The starting design was a 68-residue minibinder that laid two helices and their neighboring loops against one helix of its target, a bacterial protein listed as Uncultured bacterium extrachromosomal DNA RGI00403. Nothing was measured in a lab: every structure and outcome here is a computed prediction.

Target sequence: MKKLIIIITSVLFLSGCITKKQFHNTYGFADENKQIYNQDMINCKQYSYDTYPPKTFSMPTYYNPNAYANVGGIGGAMAQGRAMYAAEQAERQTIEMMKEYNKAREDSFNYCMQQKGWYEIEVEE

Starting design: QPLDPRRIARIFAKEPPDEDTLQFLAEDFPGFEEALRYLAENDPDPVIRGKARFQLARIEELRAREAQ

The predicted pose of the binder on its target:
Amino acid sequence: MKKLIIIITSVLFLSGCITKKQFHNTYGFADENKQIYNQDMINCKQYSYDTYPPKTFSMPTYYNPNAYANVGGIGGAMAQGRAMYAAEQAERQTIEMMKEYNKAREDSFNYCMQQKGWYEIEVEE
Amino acid sequence: QPLDPRRIARIFAKEPPDEDTLQFLAEDFPGFEEALRYLAENDPDPVIRGKARFQLARIEELRAREAQ
Repeated sequence: MKKLIIIITSVLFLSGCITKKQFHNTYGFADENKQIYNQDMINCKQYSYDTYPPKTFSMPTYYNPNAYANVGGIGGAMAQGRAMYAAEQAERQTIEMMKEYNKAREDSFNYCMQQKGWYEIEVEE
Repeated sequence: QPLDPRRIARIFAKEPPDEDTLQFLAEDFPGFEEALRYLAENDPDPVIRGKARFQLARIEELRAREAQ
């Protein structure tokens, strides 16, 4: 038990120093070849924004508290509750669409960089 | 595919670059700083105008630091 715990702890310490870096088989690490990397990165940024241009997502307004002013009783409380939960779900769906659109842009950037020969590798520091 | 300095400047106004990248854009990317000035004065979005002014100020600070 104590020997197994020591071995597991040692492995965790060794793996906790891993860093992710951009590398090119021809040029080497991006950090040491910033001019070449920056040229490709700027090109791929424009590509990603041309493919997925910035856009505004309108937040839906399903809940209007004024629509439920003066509505009483159990039926009024149930209707207000349903409207509140519907508005929360619509808001979450809008946020998810924004996240998916931004992820698509990021993926297109990463794809462009990969086509130029840049890829992520893990480096132990 | 040809690079458009105004699009690039607008992207990096919204996604602020680190100092090494900003220096590359200012010194080695033709038209970037001029595009930032154009955005600072003319972009229809006042947030973009303010962000472009901020990047221009960062460039001036970097140049002052290097002149020492």

On the binder's opening loop, Pro2 and Asp4 made backbone hydrogen bonds to target Gln46, with Leu3 resting alongside. Binder Ile8, Phe12, Phe24, Leu25 and Phe29 gathered around target Ile42, while Ile11 lay against target Tyr49. Salt bridges joined binder Arg7, Glu15 and Asp20 to target Asp50, Lys45 and Lys34, respectively.

A script chose the replacements and applied each round to the running best, which changed only when a variant outranked it.

## Round 1: Pro2 and Glu15

Pro2 to Tyr with Glu15 to Trp was expected to weaken the complex greatly. Glu15 had paired with target Lys45 and hydrogen-bonded to Tyr49, and tryptophan lacks the carboxylate behind those contacts. Losing proline may also have loosened the loop at target Gln46. The variant could not be placed reliably, so both explanations are inferences.

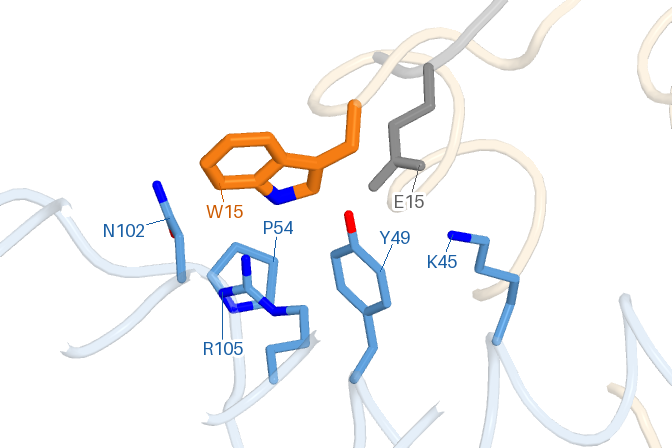
Glu15 to Trp near target Lys45, Tyr49 and Pro54, with the old side chain in gray, the new one in orange and target residues in blue. The close-ups each come from a single predicted structure, whose polar contacts are dashed; the discussion ignores those that don't recur across predictions.

## Round 2: Phe24 and Phe29

Phe24 to Tyr with Phe29 to Tyr weakened predicted binding. Phe24 had stretched across target Gln35, Asn38 and Ile42, and Phe29 also leaned on Ile42. Tyrosine keeps the ring but adds a hydroxyl, which may have been awkward to bury at either site. No dependable structure emerged to check this.

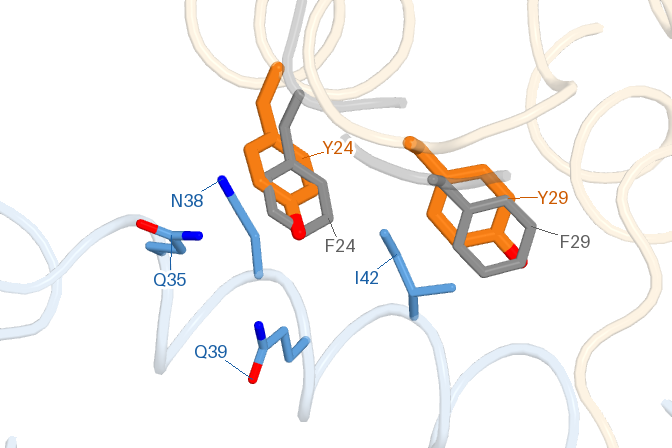
Phe24 to Tyr and Phe29 to Tyr beside target Gln35, Asn38, Gln39 and Ile42.

## Round 3: Asp4

For Asp4 to His, the model expected binding to rise. Both residues made the same backbone hydrogen bond to target Gln46, so the contacts did not explain the gain. Perhaps shedding a negative charge suited a stretch of target that includes Asp50. His4 was carried forward in the new running best.

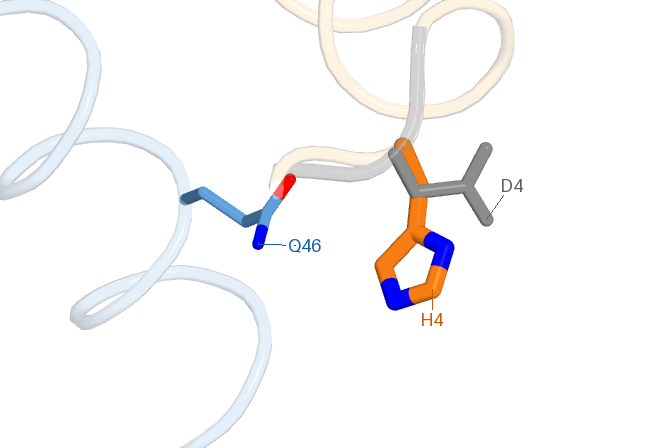
Asp4 to His next to target Gln46.

## Round 4: Leu3

Predicted binding by the Leu3 to Ile variant trailed that of the running best. Leucine had reached both Asn43 and Gln46 on the target, but isoleucine met only Asn43, and binder Phe12 lost its contact with target Ile42. Isoleucine is the same size but branches closer to the backbone, which suggests that shape mattered here.

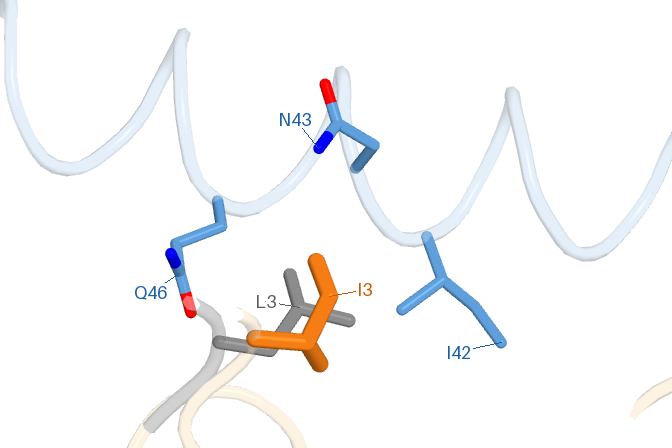
Leu3 to Ile with target Ile42, Asn43 and Gln46.

## Round 5: His4 and Phe24

For His4 to Ser with Phe24 to Arg, the computed verdict on binding was strongly unfavorable. Serine could in principle keep the backbone bond to target Gln46. Arginine, however, put a flexible, charged chain where a flat ring had covered target Gln35, Asn38, Gln39 and Ile42. That seems the likelier problem, though the replacements came together and the binder's position was uncertain.

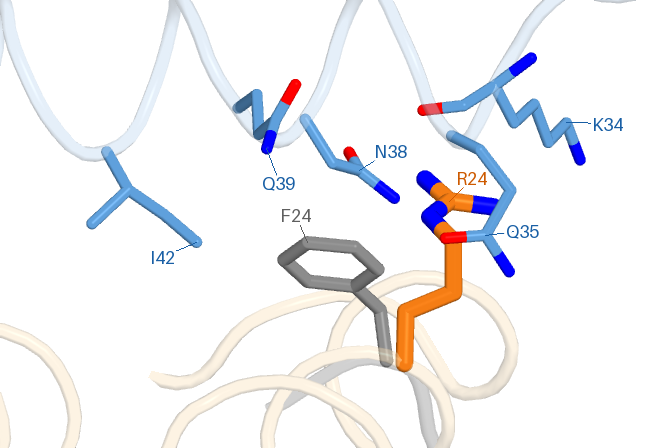
Phe24 to Arg, overlaid on the earlier design's pose, near target Gln35, Asn38, Gln39 and Ile42.

## Round 6: Phe24 and Phe29

Phe24 to Glu with Phe29 to Arg was expected to leave the complex far weaker. The pair removed the broad contact of Phe24 and what was by now only a glancing one between Phe29 and target Ile42. The model found no convincing fit, plausibly because charged groups are costly to pull out of water beside a hydrophobic residue.

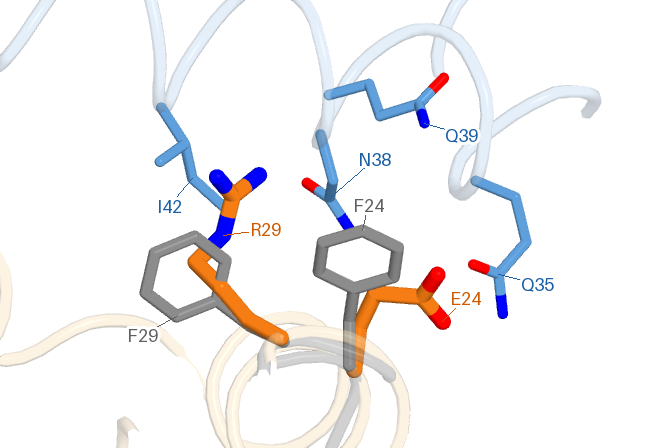
Phe24 to Glu and Phe29 to Arg, overlaid on the earlier pose, with target Gln35, Asn38, Gln39 and Ile42.

## Round 7: Leu25 and Asp28

Leu25 to Phe with Asp28 to Lys sharply weakened modelled binding. Leu25 had nestled against target Ile42, where a larger ring may not have fitted. Asp28 had hydrogen-bonded to target Gln35, and lysine reversed its charge while lengthening the side chain. Either could have contributed, and the variant had no trustworthy placement.

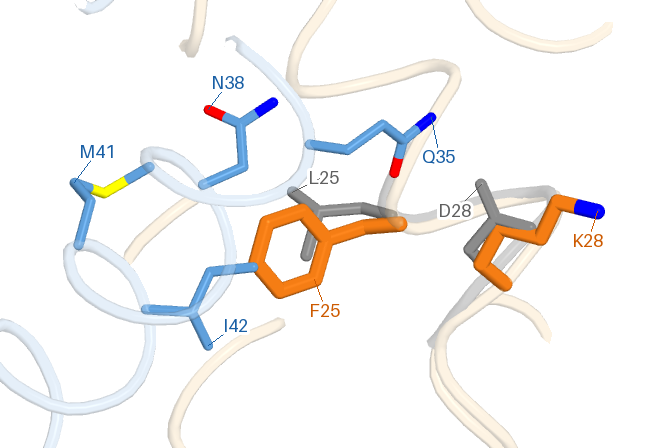
Leu25 to Phe and Asp28 to Lys, superimposed on the earlier pose, near target Gln35, Asn38, Met41 and Ile42.

## Round 8: Gln1 and Leu3

For Gln1 to Thr with Leu3 to Asn, the model expected binding to fall steeply. Gln1 had only grazed target Asn43, whereas Leu3 sat against Asn43 and Gln46. Trading leucine's nonpolar surface for an amide is therefore the more natural suspect, although the new contacts could not be resolved.

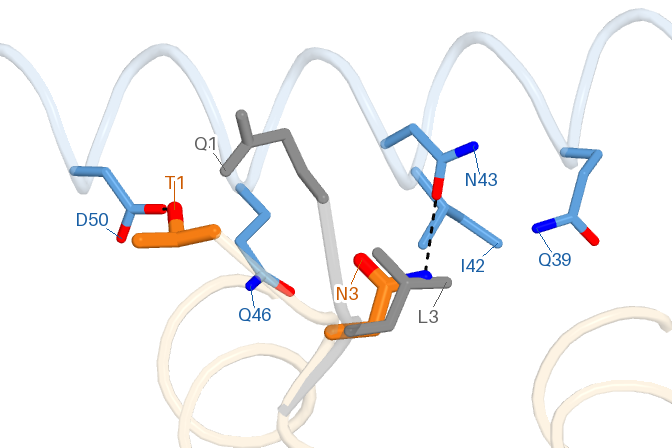
Leu3 to Asn and Gln1 to Thr near target Ile42, Asn43 and Gln46.

## Round 9: Glu15

Computed binding by the Glu15 to Lys variant fell far behind that of the running best. Glutamate had offered a negative charge to target Lys45 and a hydrogen bond partner to Tyr49. Lysine cannot form that salt bridge and would probably repel Lys45. No clear arrangement was predicted, but this lone replacement tied the loss to position 15.

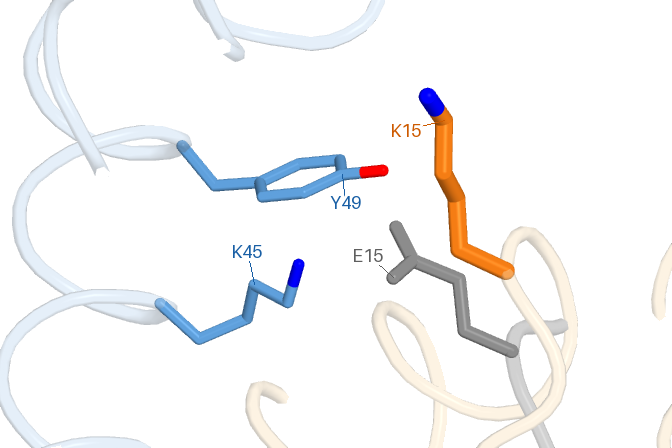
Glu15 to Lys beside target Lys45 and Tyr49.

## Round 10: Ile11 and Thr21

The predicted verdict on Ile11 to Val with Thr21 to Val was very unfavorable. Ile11 had pressed against target Lys45 and Tyr49, and valine, one carbon smaller, may have left a gap. Thr21 had just brushed target Asn38 and Met41, and its replacement removed a hydroxyl. The complex was too uncertain to show what either did.

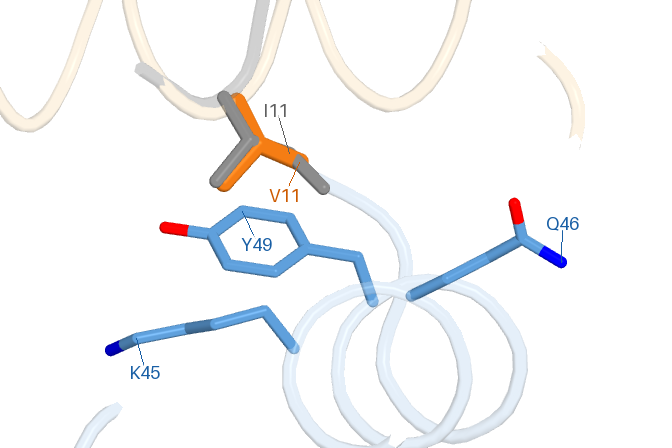
Ile11 to Val with target Lys45, Gln46 and Tyr49.

## Round 11: Phe24

Phe24 to Leu was expected to weaken the complex substantially. The ring had spanned target Gln35, Asn38, Gln39 and Ile42, while leucine rested on Lys34 instead. Binder Asp20 stopped packing against that lysine, and Leu3 gained a contact with target Ile42. Being hydrophobic was apparently not enough at position 24, where a broad, flat face could cover several target side chains at once.

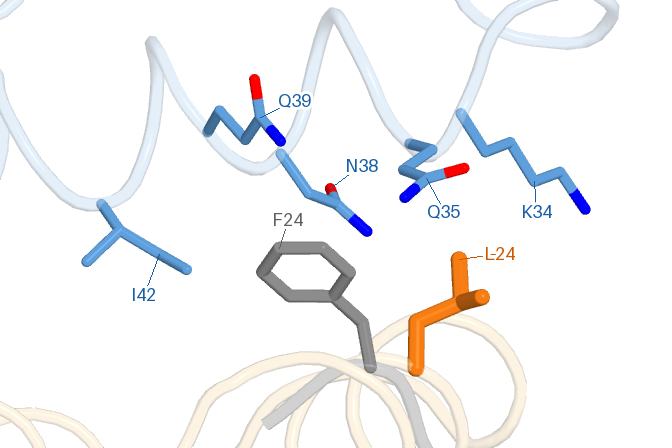
Phe24 to Leu among target Lys34, Gln35, Asn38, Gln39 and Ile42.

## Round 12: Leu3

Leu3 to Ser greatly weakened predicted binding. Small, polar serine has little of the surface that leucine laid on target Asn43 and Gln46, and the model could no longer seat the binder with confidence. Those target residues have polar tips, but their carbon stems can support a nonpolar neighbor, which may explain the preference for leucine.

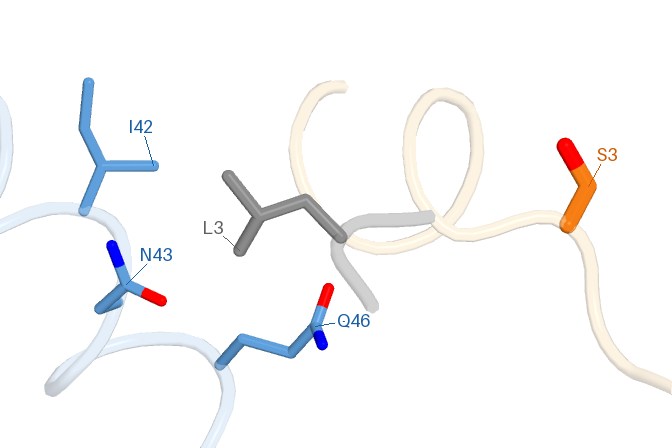
Leu3 to Ser, overlaid on the earlier pose, with target Ile42, Asn43 and Gln46.

## Round 13: Lys14 and Asp28

For Lys14 to Leu with Asp28 to Asn, the model expected binding to rise sharply. Lys14 had skimmed target Pro54, and leucine lightly touched both Pro54 and Tyr49. At position 28, the hydrogen bond to target Gln35 gave way to a faint contact.

Such modest changes did not account for so large a gain. Uncharged residues may have been easier to accommodate at the rim of the interface, but neither replacement can take the credit alone. Both joined His4 in the running best.

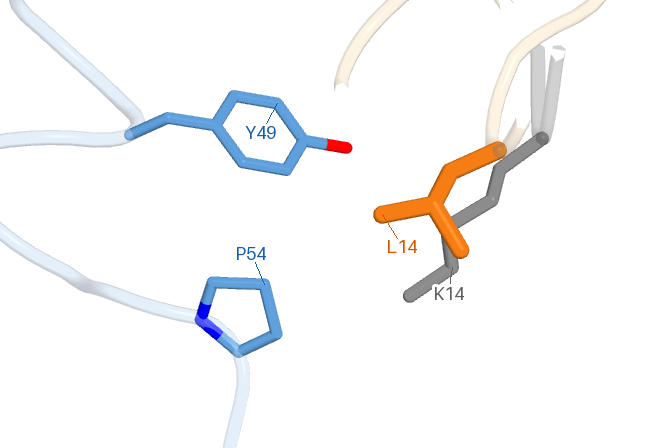
Lys14 to Leu near target Tyr49 and Pro54.

## Round 14: Leu3 and Ile11

Modelled binding by the variant with Leu3 to Ile and Ile11 to Met lagged far behind the running best. Leu3 had been resting on target Asn43, and Ile11 on Lys45 and Tyr49. The variant's contacts were left undetermined. Isoleucine at position 3 had already hurt by itself, and flexible methionine may have added to the cost.

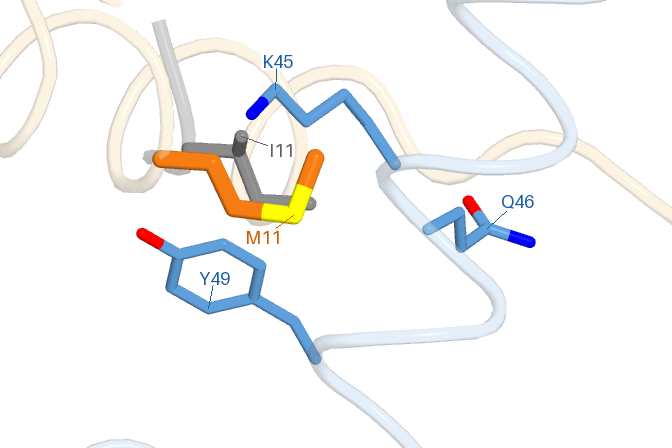
Ile11 to Met beside target Lys45, Gln46 and Tyr49.

## Round 15: His4 and Ile11

For His4 to Ser with Ile11 to Tyr, the computed verdict was heavily unfavorable. Tyrosine may have been too bulky for isoleucine's place against target Lys45 and Tyr49. Serine also displaced the histidine that had earlier improved the design beside target Gln46. No reliable pose was available to help distinguish these effects.

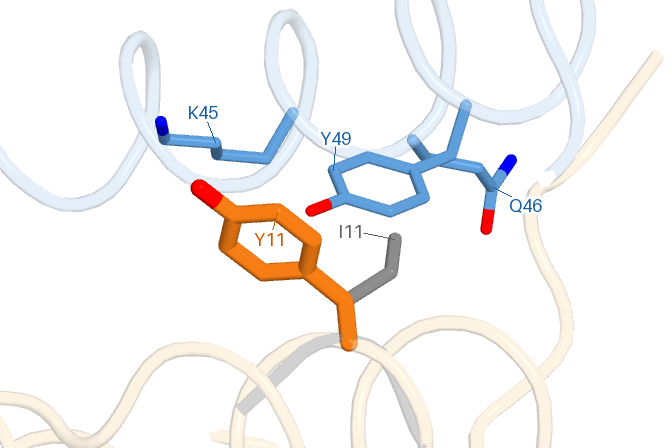
Ile11 to Tyr, superimposed on the earlier pose, with target Lys45, Gln46 and Tyr49.

## Round 16: Leu3 and Phe24

Leu3 to Ile with Phe24 to Val was expected to weaken the complex. Valine kept the contact with target Asn38 but lost Gln35 and Ile42. Binder Phe12 also left Ile42, while Ile3 and Phe29 gained contacts with it. This repacking may have cushioned the loss of the ring, since the drop was milder than with leucine at position 24, though the parent designs differed.

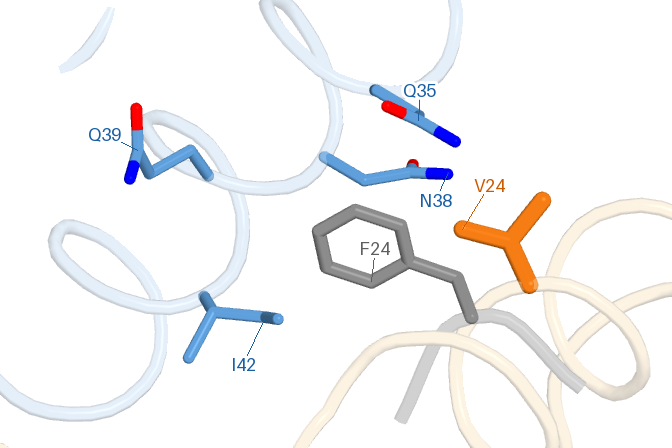
Phe24 to Val near target Gln35, Asn38, Gln39 and Ile42.

## Round 17: Ile11 and Glu15

Ile11 to Met with Glu15 to Lys severely weakened predicted binding. The binder shifted: Lys15 paired with target Asp50 and lay against Pro53 and Pro54, while Met11 met Gln46 and Tyr49. Both positions had previously engaged target Lys45.

Binder Phe12 and Asp18 picked up contacts with target Tyr49, and Thr21 with Lys45, but the opening loop lost its hold on target Asn43 and Gln46. A new salt bridge apparently did not repay what the move gave up.

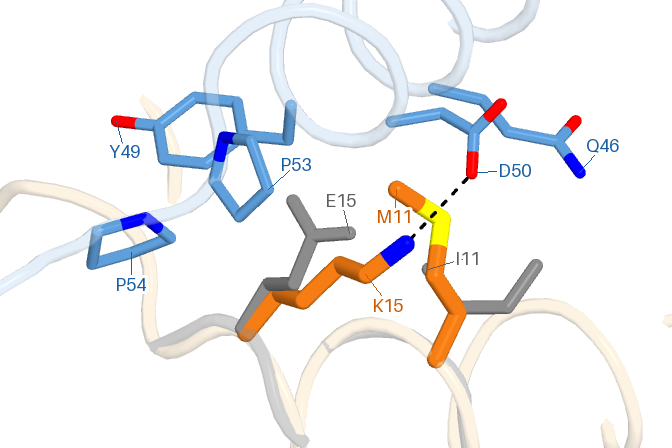
Glu15 to Lys and Ile11 to Met, with the old binder laid onto the new pose, near target Gln46, Tyr49, Asp50, Pro53 and Pro54.

## Round 18: Ile11 and Gln23

For Ile11 to Met with Gln23 to Glu, the model expected binding to fall a long way. Gln23 had no consistent contact with the target, so suspicion leans toward the loss of isoleucine's fit on target Lys45 and Tyr49. The added negative charge could also have mattered, and the variant never settled into a credible position.

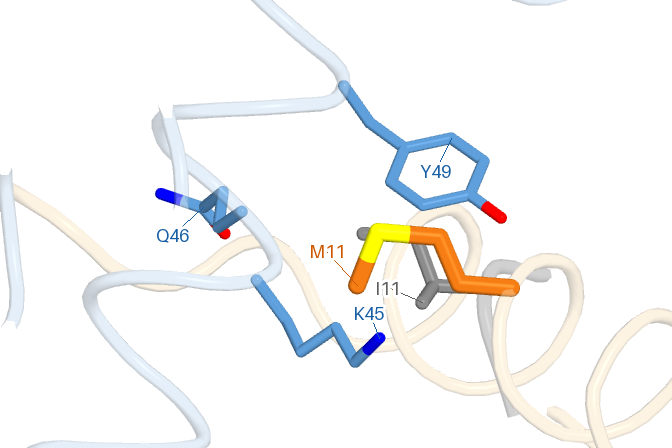
Ile11 to Met with target Lys45, Gln46 and Tyr49.

## Round 19: Ile11 and Leu14

Predicted binding by the variant with Ile11 to Leu and Leu14 to Lys trailed the running best by a wide margin. Leucine moved the branch point of the side chain facing target Lys45 and Tyr49, while lysine restored the charge near Pro54, undoing half of round 13. Either might explain the loss, and the modelled complex was too doubtful to interpret.

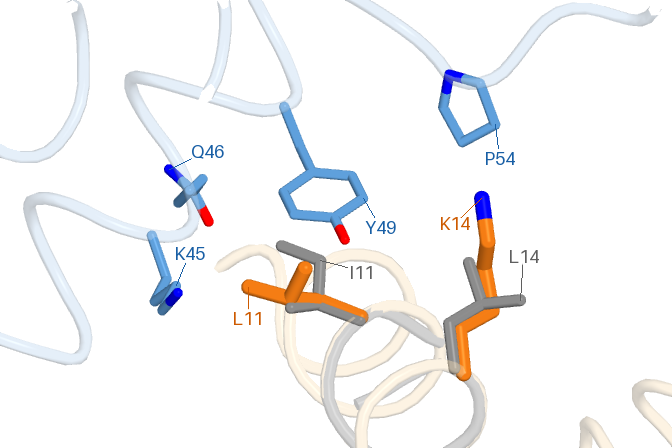
Ile11 to Leu and Leu14 to Lys, overlaid on the earlier pose, with target Lys45, Gln46, Tyr49 and Pro54.

## What this target wants

The best design overall came from round 13 and carried Asp4 to His, Lys14 to Leu and Asp28 to Asn. Its interface was confidently modelled, and its predicted binding was far better than that of the start.

Final design: QPLHPRRIARIFALEPPDEDTLQFLAENFPGFEEALRYLAENDPDPVIRGKARFQLARIEELRAREAQ

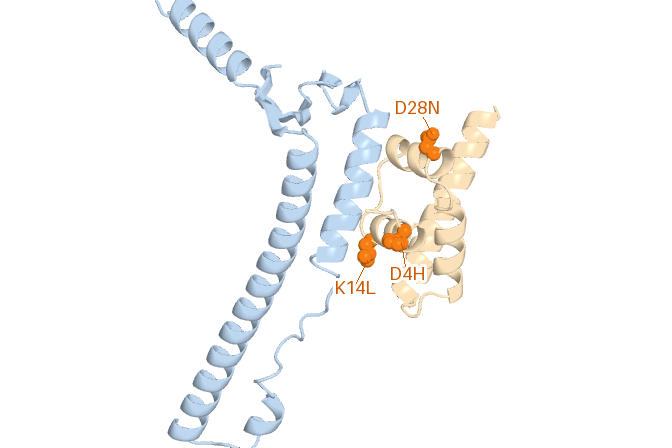
The whole final complex, with the target in pale blue, the binder in pale orange and the side chains that differ from the start as orange spheres.

The predictions favored a hydrophobic cluster around target Ile42, built from binder Ile8, Phe12, Phe24 and Leu25. Position 24 did best with phenylalanine: leucine alone was a large loss, and variants carrying tyrosine, valine or a charge there also fell behind. Against target Lys45 and Tyr49, they favored a negative Glu15 beside a compact, branched Ile11, although Ile11 was only ever replaced together with another residue. The salt bridges from binder Arg7 and Asp20 remained in the final design but, like Ile8 and Phe12, were never tested directly.

In the opening loop, the predictions favored leucine at position 3 and histidine over aspartate at 4, with the backbone bonds to target Gln46 intact. At the rim, they favored uncharged Leu14 and Asn28 as a pair. The clearest things to avoid were a small polar or differently branched residue at 3, a positive charge at 15, and the loss of the phenyl ring at 24.